The target is a SWIM-type domain-containing protein from Desulfobacterales, and the sequence shown may be just one domain of it. Its binding site is mostly helical, with hydrophobic side chains lying among charged and polar ones.

Target sequence: MTLSDNPFKELTWVDLMLWTNKRTVAAGKTFFQTKKVRQLAMTRTGGILAWVDAEEPFATRVEYNEGDLIAECTCQPLGNACIHAIAVIIEYIAHLKKQLDVPVAPPNDERFYLL

The starting design is a minibinder of 76 residues: QRRLSRRERRLLRRLFRIFEQYEERGPSYRAALYAVLAVLRAEESLSDEDREYLIEKILDMVEMVMEEEEEQRRQQ

Predicted complex (target, then binder):
């Protein structure tokens, strides 16, 4: 049935809660709501990439393969994910629901170097 | 933060689906929540520490979903 084979589109709050915890999900939601996510892009492997504006701009990448979310962020998180990764996921899902285009990042994107 | 094992994630996801089904049929989310918590409390394969963590986790999951549904109703 699926007209789109995008695994991010089916993520729920429960999925994010199981991946991290309530505090991280809530904080990431706040970053999304206050428009801290900028320059959202797709990676060539089907993941997502963005800047997240906090105490400094953090480069954040999230991949989702075979039911596993994997995040990288220049904030150097100690756990599975940081609040920035959650914010980027929520931003991308919001783009998908509004049918907004998300460009593919070129291979020389600075954020790939920083991660 | 304590990481959930694959088995624990499957259990919590299964319990949350049960919670949703009981909430839909039953008189209140509280009754559905008590049923799910009773299942966790009866699970003999869990250590006391793991049981407590999973109970706190399912409570957080239910709370987050209920808050999100309420927020969405107010916005639309």
């Amino acid at each position: 049935m699926t007209l789109s084979d995008n695994p991010f589109k089916e993520l729920t709050w429960v999925d994010l809660m199981l991946w991290t915890n309530k505090r991280t999900v809530a904080a990431g939601k706040t970053f999304f709501q206050t428009k801290k996510v900028r320059q959202l892009a797709m990676t060539r492997t089907g993941g997502i990439l963005a800047w997240v504006d906090a105490e400094e701009p953090f480069a954040t990448r999230v991949e989702y393969n075979e039911g596993d979310l994997i995040a990288e962020c220049t904030c150097q998180p100690l756990g599975n994910a940081c609040i920035h990764a959650i914010a980027v996921i929520i931003e991308y899902i919001a783009h998908l629901k509004k049918q907004l285009d998300v460009p593919v990042a070129p291979p020389n994107d600075e954020r790939f170097y920083l991660l | 933060q304590r990481r959930l094992s694959r088995r624990e994630r499957r259990l919590l996801r299964r319990l949350f689906r049960i919670f949703e089904q009981y909430e839909e049929r039953g008189p209140s989310y509280r009754a559905a929540l008590y049923a799910v918590l009773a299942v966790l409390r009866a699970e003999e394969s869990l250590s006391d520490e793991d049981r407590e963590y999973l109970i706190e986790k399912i409570l957080d999951m239910v709370e987050m979903v209920m808050e999100e549904e309420e927020e969405q109703r107010r916005q639309q």

The binder meets the site with its N-terminal loop, helix 1 and helix 3. These cover the target's Trp13, Val14, Met17, Leu18 and Val25, and form salt bridges with its Asp15, Lys22 and Lys29. All structures and changes in binding described here are computed predictions, not measurements. Each variant is made from the best design so far, called the incumbent, and compared with it.

## Arg13 to Leu

What happens when Arg13, in the binder's helix 1, becomes Leu?

Predicted binding is greatly reduced. Arg13 forms a salt bridge with the target's Asp15 and lies against its Leu18, whereas the variant cannot be placed on the target with confidence. Leucine is hydrophobic but shorter and uncharged, so the loss of the charge pair is a likely cause. The starting design remains the incumbent.

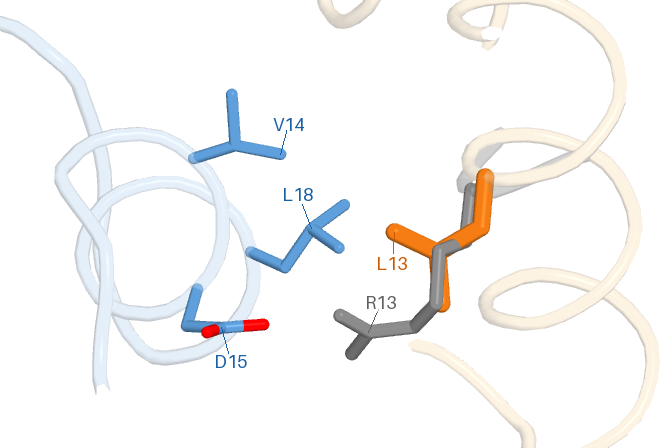
Arg13 to Leu, with the old side chain in gray, the new one in orange, and the target's Val14, Asp15 and Leu18 in blue. Throughout, dashed lines are the polar contacts of just the one model drawn; the text follows the consensus of the predictions, so the two can differ.

## Gln1 to Phe

How does the binder respond to Gln1 to Phe, at the tip of its N-terminal loop?

It is expected to be a much weaker binder, and the substitution is dropped. Gln1 rests against the target's Asn21, but with Phe no reliable bound arrangement emerges. An aromatic ring may suit this polar neighbor poorly, although one contact hardly explains so large an effect.

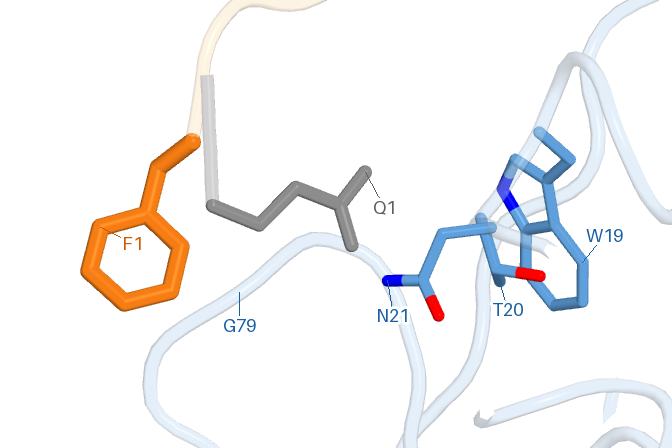
Gln1 to Phe beside the target's Trp19, Thr20, Asn21 and Gly79.

## Val65 to Gly

What follows from Val65 to Gly, which removes a side chain from the binder's helix 3?

Predicted binding is improved, and this variant becomes the incumbent. Val65 only grazes the target's Trp13 and Val14, and Gly65 keeps a faint contact with Trp13. Elsewhere, the binder's Phe16 now reaches the target's Trp13 and its Arg9 pairs with the target's Asp68, while its Glu63 loses a salt bridge to the target's Lys22. Glycine usually costs helix stability, but here the freed space may let neighboring side chains settle around the tryptophan.

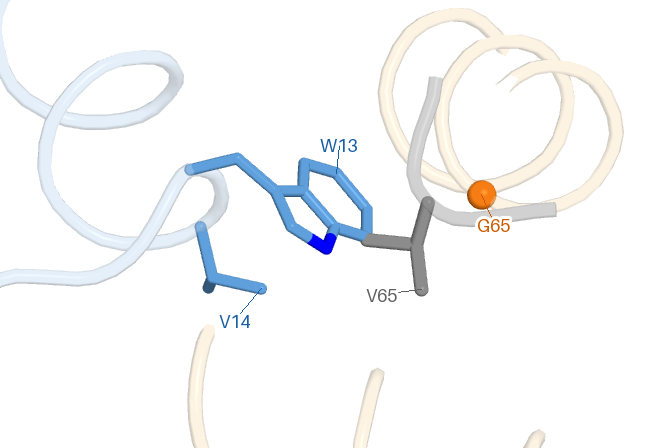
Val65 to Gly with the target's Trp13 and Val14.

## Met64 to Tyr

With Gly65 in place, what does Met64 to Tyr do at the neighboring binder position?

Predicted binding is essentially unchanged. Met64 touches the target's Trp13, Met17 and Lys22. Tyr64 keeps the first two and trades Lys22 for Val25 and Ala26, while the binder's Glu63 regains its salt bridge to that lysine. The ring appears to fit, but its wider reach brings no clear benefit, so the incumbent keeps Met64.

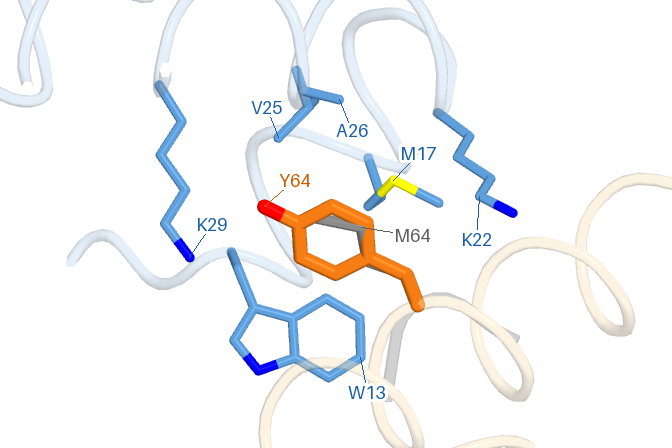
Met64 to Tyr among the target's Trp13, Met17, Lys22, Val25, Ala26 and Lys29.

## Arg9 to Lys

Arg9 to Lys exchanges one positive side chain for another in the binder's helix 1. What is the result?

The variant is expected to be a stronger binder, and Lys9 is carried forward with Gly65. Both side chains lie against the target's Leu18, but only arginine makes the salt bridge to its Asp68. That pairing seems dispensable, though the contacts do not explain the gain.

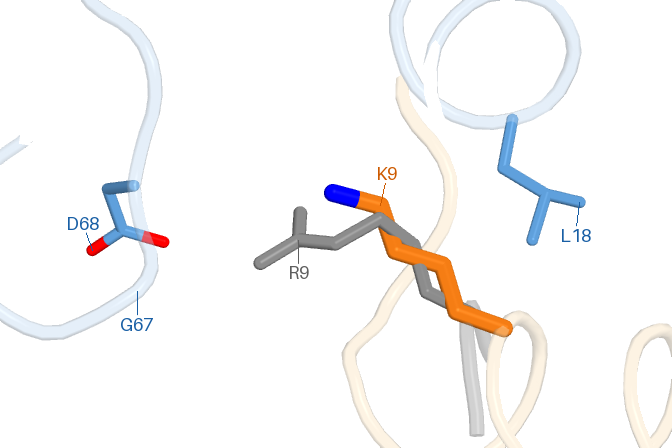
Arg9 to Lys near the target's Leu18, Gly67 and Asp68.

## Lys57 to Gln

How does the design fare with Lys57 to Gln in the binder's helix 3?

Predicted binding falls sharply, so Lys57 stays. The lysine donates hydrogen bonds to the backbone of the target's Met17 and Thr20, and the Gln variant yields no trustworthy model of the complex. Glutamine can also donate hydrogen bonds, which suggests that these backbone carbonyls need lysine's reach, its positive charge, or both.

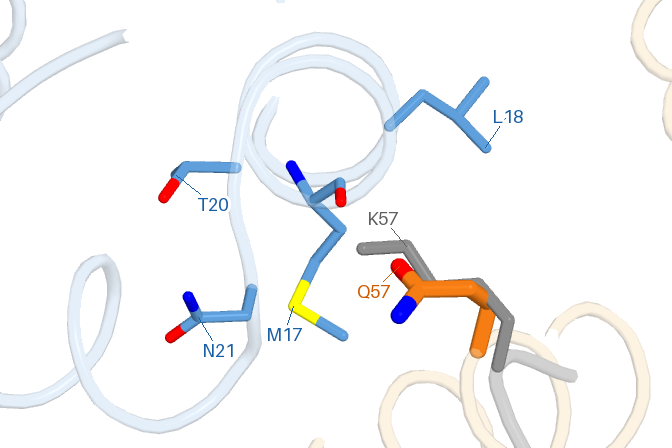
Lys57 to Gln, laid onto the earlier design's pose, with the target's Met17, Leu18, Thr20 and Asn21.

## Phe16 to Trp

What comes of enlarging an aromatic side chain in the binder's helix 1, with Phe16 to Trp?

There is no appreciable change in predicted binding. Either ring sits against the target's Trp13 and Val14, and in the variant the binder's Met64 also touches the target's Val25. The position seems to accept both aromatics, with phenylalanine already large enough. The incumbent retains Phe16.

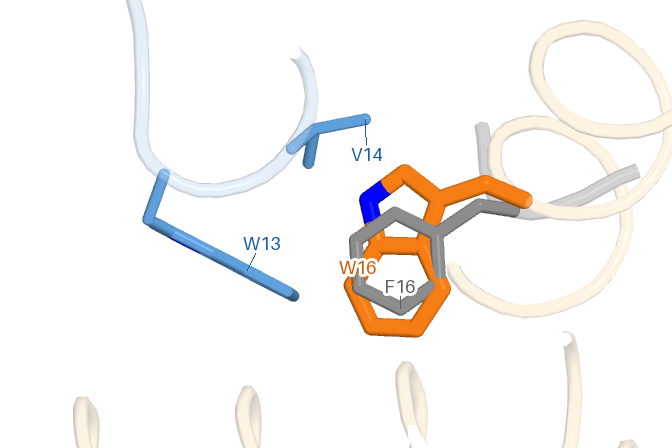
Phe16 to Trp next to the target's Trp13 and Val14.

## Glu63 to Asp and Met64 to Glu

What is the joint effect of Glu63 to Asp and Met64 to Glu in the binder's helix 3?

Together they greatly reduce predicted binding, and neither is kept. In the incumbent, Glu63 lies along the target's Lys22 and Met64 covers its Trp13 and Met17. The variant has no dependable placement on the target. Putting a carboxylate against hydrophobic residues is plausibly costly, and shortening the acid at 63 may be too, but the two effects cannot be separated.

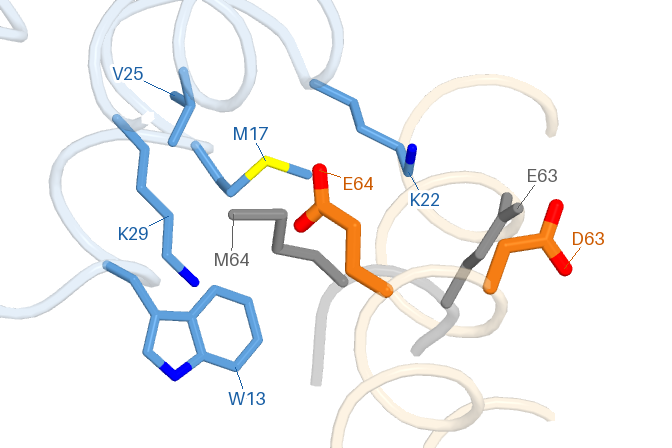
Glu63 to Asp and Met64 to Glu, laid onto the earlier design's pose, with the target's Trp13, Met17, Lys22, Val25 and Lys29.

## Met64 to Tyr in the Lys9 design

Now that the binder carries Lys9, how does Met64 to Tyr perform?

Predicted binding again stays about level. Tyr64 preserves methionine's contacts with the target's Trp13 and Met17 and adds Val25 and Ala26, while the binder's Glu63 gains a salt bridge to the target's Lys22. Extra contacts need not translate into stronger predicted binding, and the incumbent stands.

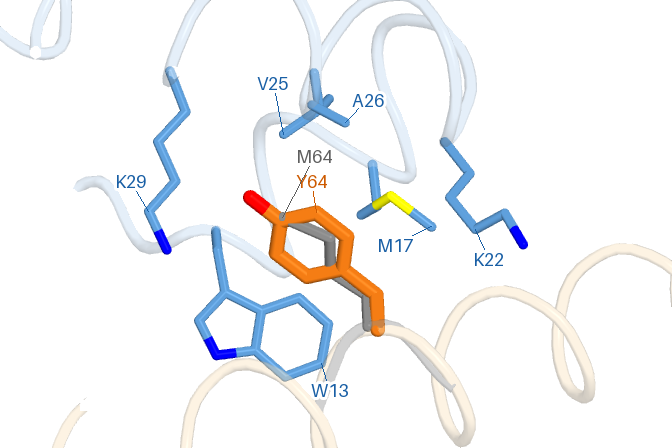
Met64 to Tyr facing the target's Trp13, Met17, Lys22, Val25, Ala26 and Lys29.

## Glu63 to Trp

What does Glu63 to Trp do in the binder's helix 3?

A far weaker binder is expected, and Glu63 is retained. The glutamate sits against the target's Lys22 and in some designs forms a salt bridge with it. With Trp, the binder's position on the target becomes uncertain. A bulky, neutral ring is probably a poor partner for that lysine compared with a flexible acid.

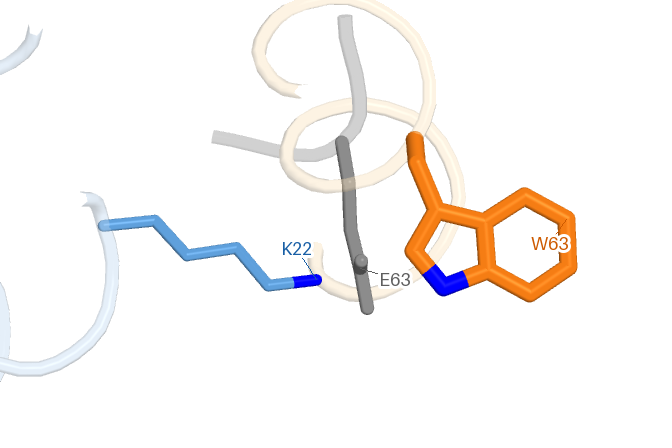
Glu63 to Trp beside the target's Lys22.

## Glu20 to Gln and Met64 to Tyr

What happens when Glu20 to Gln, in the binder's helix 1, accompanies Met64 to Tyr?

The pair leaves predicted binding much as it is, and neither substitution is adopted. Binder position 20 makes no lasting contact with the target as Glu or Gln. Tyr64 extends beyond the target's Trp13 and Met17 to Lys22, Val25 and Ala26. The salt bridge to Lys22 passes from the binder's Glu67 to its Glu63, and its Glu68 loses touch with the target's Trp13, so gains and losses may cancel.

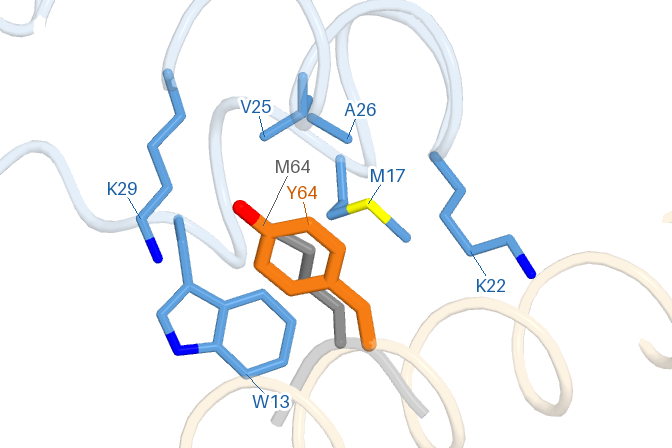
Met64 to Tyr with the target's Trp13, Met17, Lys22, Val25, Ala26 and Lys29.

## Met64 to Tyr and Glu68 to Leu

How does Met64 to Tyr combine with Glu68 to Leu, one turn along the binder's helix 3?

Predicted binding is improved, and both substitutions join Lys9 and Gly65 in the incumbent. Tyr64 again spans the target's Trp13, Met17, Lys22, Val25 and Ala26. Glu68 touches the target's Trp13 and forms a salt bridge with its Lys29, whereas Leu68 makes nonpolar contact with both. The binder's Glu63 gains a salt bridge to the target's Lys22, its Asp60 leaves that lysine, and its Gln1 loses a hydrogen bond to the target's Asn21.

Since Tyr64 alone is neutral in the same background, Leu68 appears to make the difference, perhaps by better covering the tryptophan ring and the hydrocarbon stem of Lys29. Whether it would help without Tyr64 is untested.

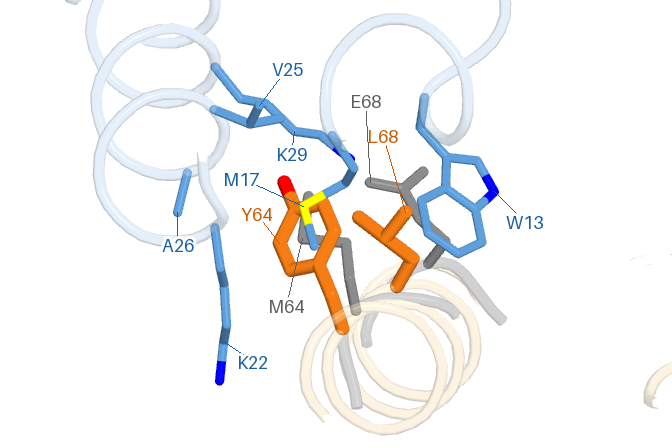
Met64 to Tyr and Glu68 to Leu with the target's Trp13, Met17, Lys22, Val25, Ala26 and Lys29.

## Tyr64 to Val

What is the effect of Tyr64 to Val on this incumbent?

Predicted binding is reduced, so the binder keeps Tyr64. Valine still touches the target's Met17 and Lys22 but misses Trp13, Val25 and Ala26. The binder's Asp60 now rests against that lysine and replaces Glu67 in a salt bridge to it. Both Met and Tyr reach the target's Trp13, so valine is probably too short, and its branched shape is also less suited to a helix.

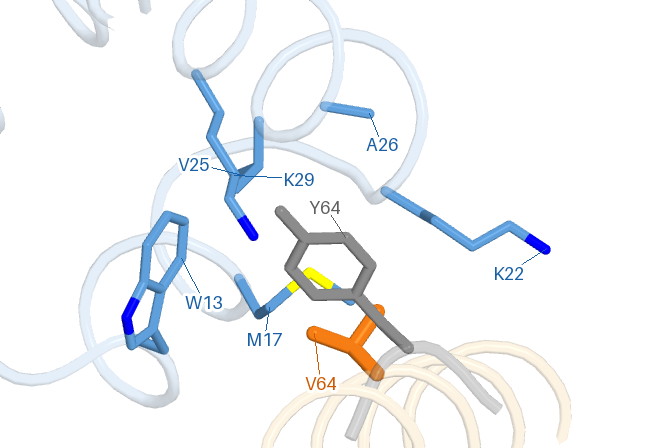
Tyr64 to Val opposite the target's Trp13, Met17, Lys22, Val25, Ala26 and Lys29.

## Ala32 to Ile and Ala35 to Gly

What do Ala32 to Ile and Ala35 to Gly, both in the binder's helix 2, bring about?

This variant is expected to be a weaker binder and is set aside. Neither position has a persistent contact with the target before or after, so the contacts offer no explanation. Added bulk or a more flexible backbone might disturb the binder's own fold, but neither substitution can be singled out.

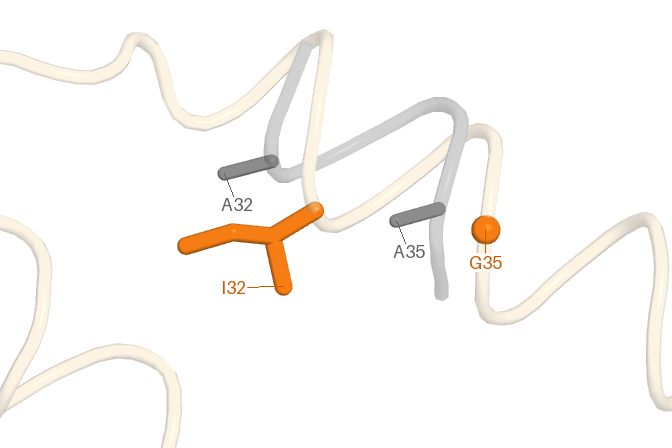
Ala32 to Ile and Ala35 to Gly, with no target residue close enough to be drawn.

## Gly65 to Val

With Tyr64 and Leu68 nearby, how does the binder take Gly65 to Val?

The substitution reduces predicted binding, and Gly65 stays. Glycine only brushes the target's Trp13, while valine presses against both Trp13 and Val14. However, the binder's Phe16 and Tyr64 both lose the tryptophan, and its Glu67 loses a salt bridge to the target's Lys22. Valine seems to make its contacts at its neighbors' expense, which agrees with the earlier gain from removing it.

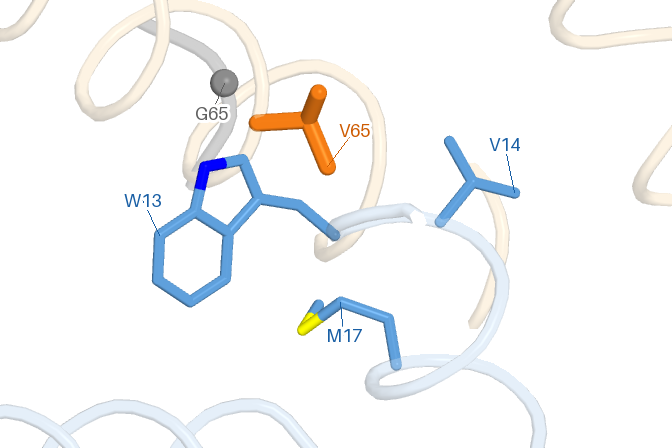
Gly65 to Val near the target's Trp13, Val14 and Met17.

## Leu68 to Tyr

What results from Leu68 to Tyr in the binder's helix 3?

Weaker binding is predicted, so Leu68 is retained. Leucine touches the target's Trp13 and Lys29, whereas tyrosine keeps only Trp13. The binder's Asp60 also regains contact with the target's Lys22. Both Glu and Leu at 68 engage the target's Lys29, which suggests that the rigid ring fits this spot less well.

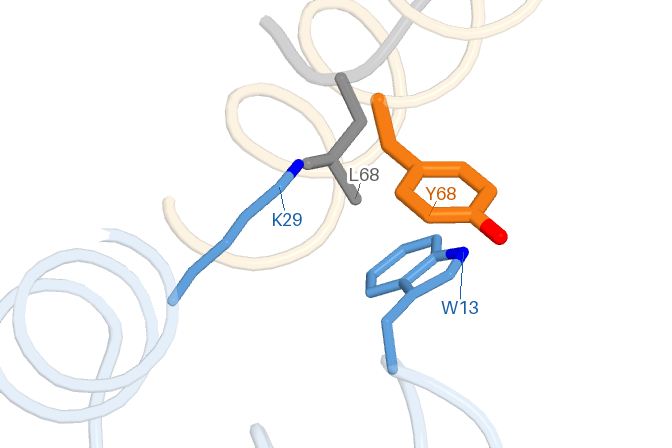
Leu68 to Tyr with the target's Trp13 and Lys29.

## The resulting design

The best design carries Arg9 to Lys, Met64 to Tyr, Val65 to Gly and Glu68 to Leu. It is expected to be a much stronger binder than the starting design, and its interface is predicted with confidence.

Final sequence: QRRLSRREKRLLRRLFRIFEQYEERGPSYRAALYAVLAVLRAEESLSDEDREYLIEKILDMVEYGMELEEEQRRQQ

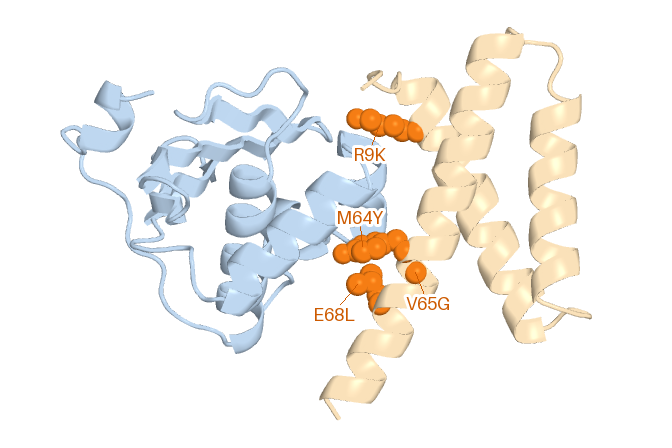
The whole final complex, with the target in pale blue, the binder in pale orange, and side chains that differ from the start as orange spheres.

## What this target wants

The predictions favor hydrophobic coverage held in place by specific polar contacts. The binder's Leu4, Lys9, Leu12, Arg13 and Met61 surround the target's Leu18, while its Phe16, Tyr64 and Leu68 gather around the target's Trp13. On the binder, the favored choices are Lys over Arg at 9, Phe or Trp at 16, a long, uncharged side chain such as Met or Tyr at 64, Gly at 65 to leave room, and Leu at 68 alongside Tyr64.

The predictions also favor long, positive side chains at binder positions 13 and 57: Arg for the target's Asp15, and Lys for the backbone of its Met17 and Thr20. Binder glutamates at 63 and 67 pair with the target's Lys22, and one at 71 with its Lys29, though only 63 is tested.

The binder changes to avoid, on these predictions, are removing the charge at 13 or 57, placing Phe at 1, Trp at 63 or Tyr at 68, and using Val at 64 or 65. Asp63 with Glu64, and Ile32 with Gly35, are disfavored as pairs.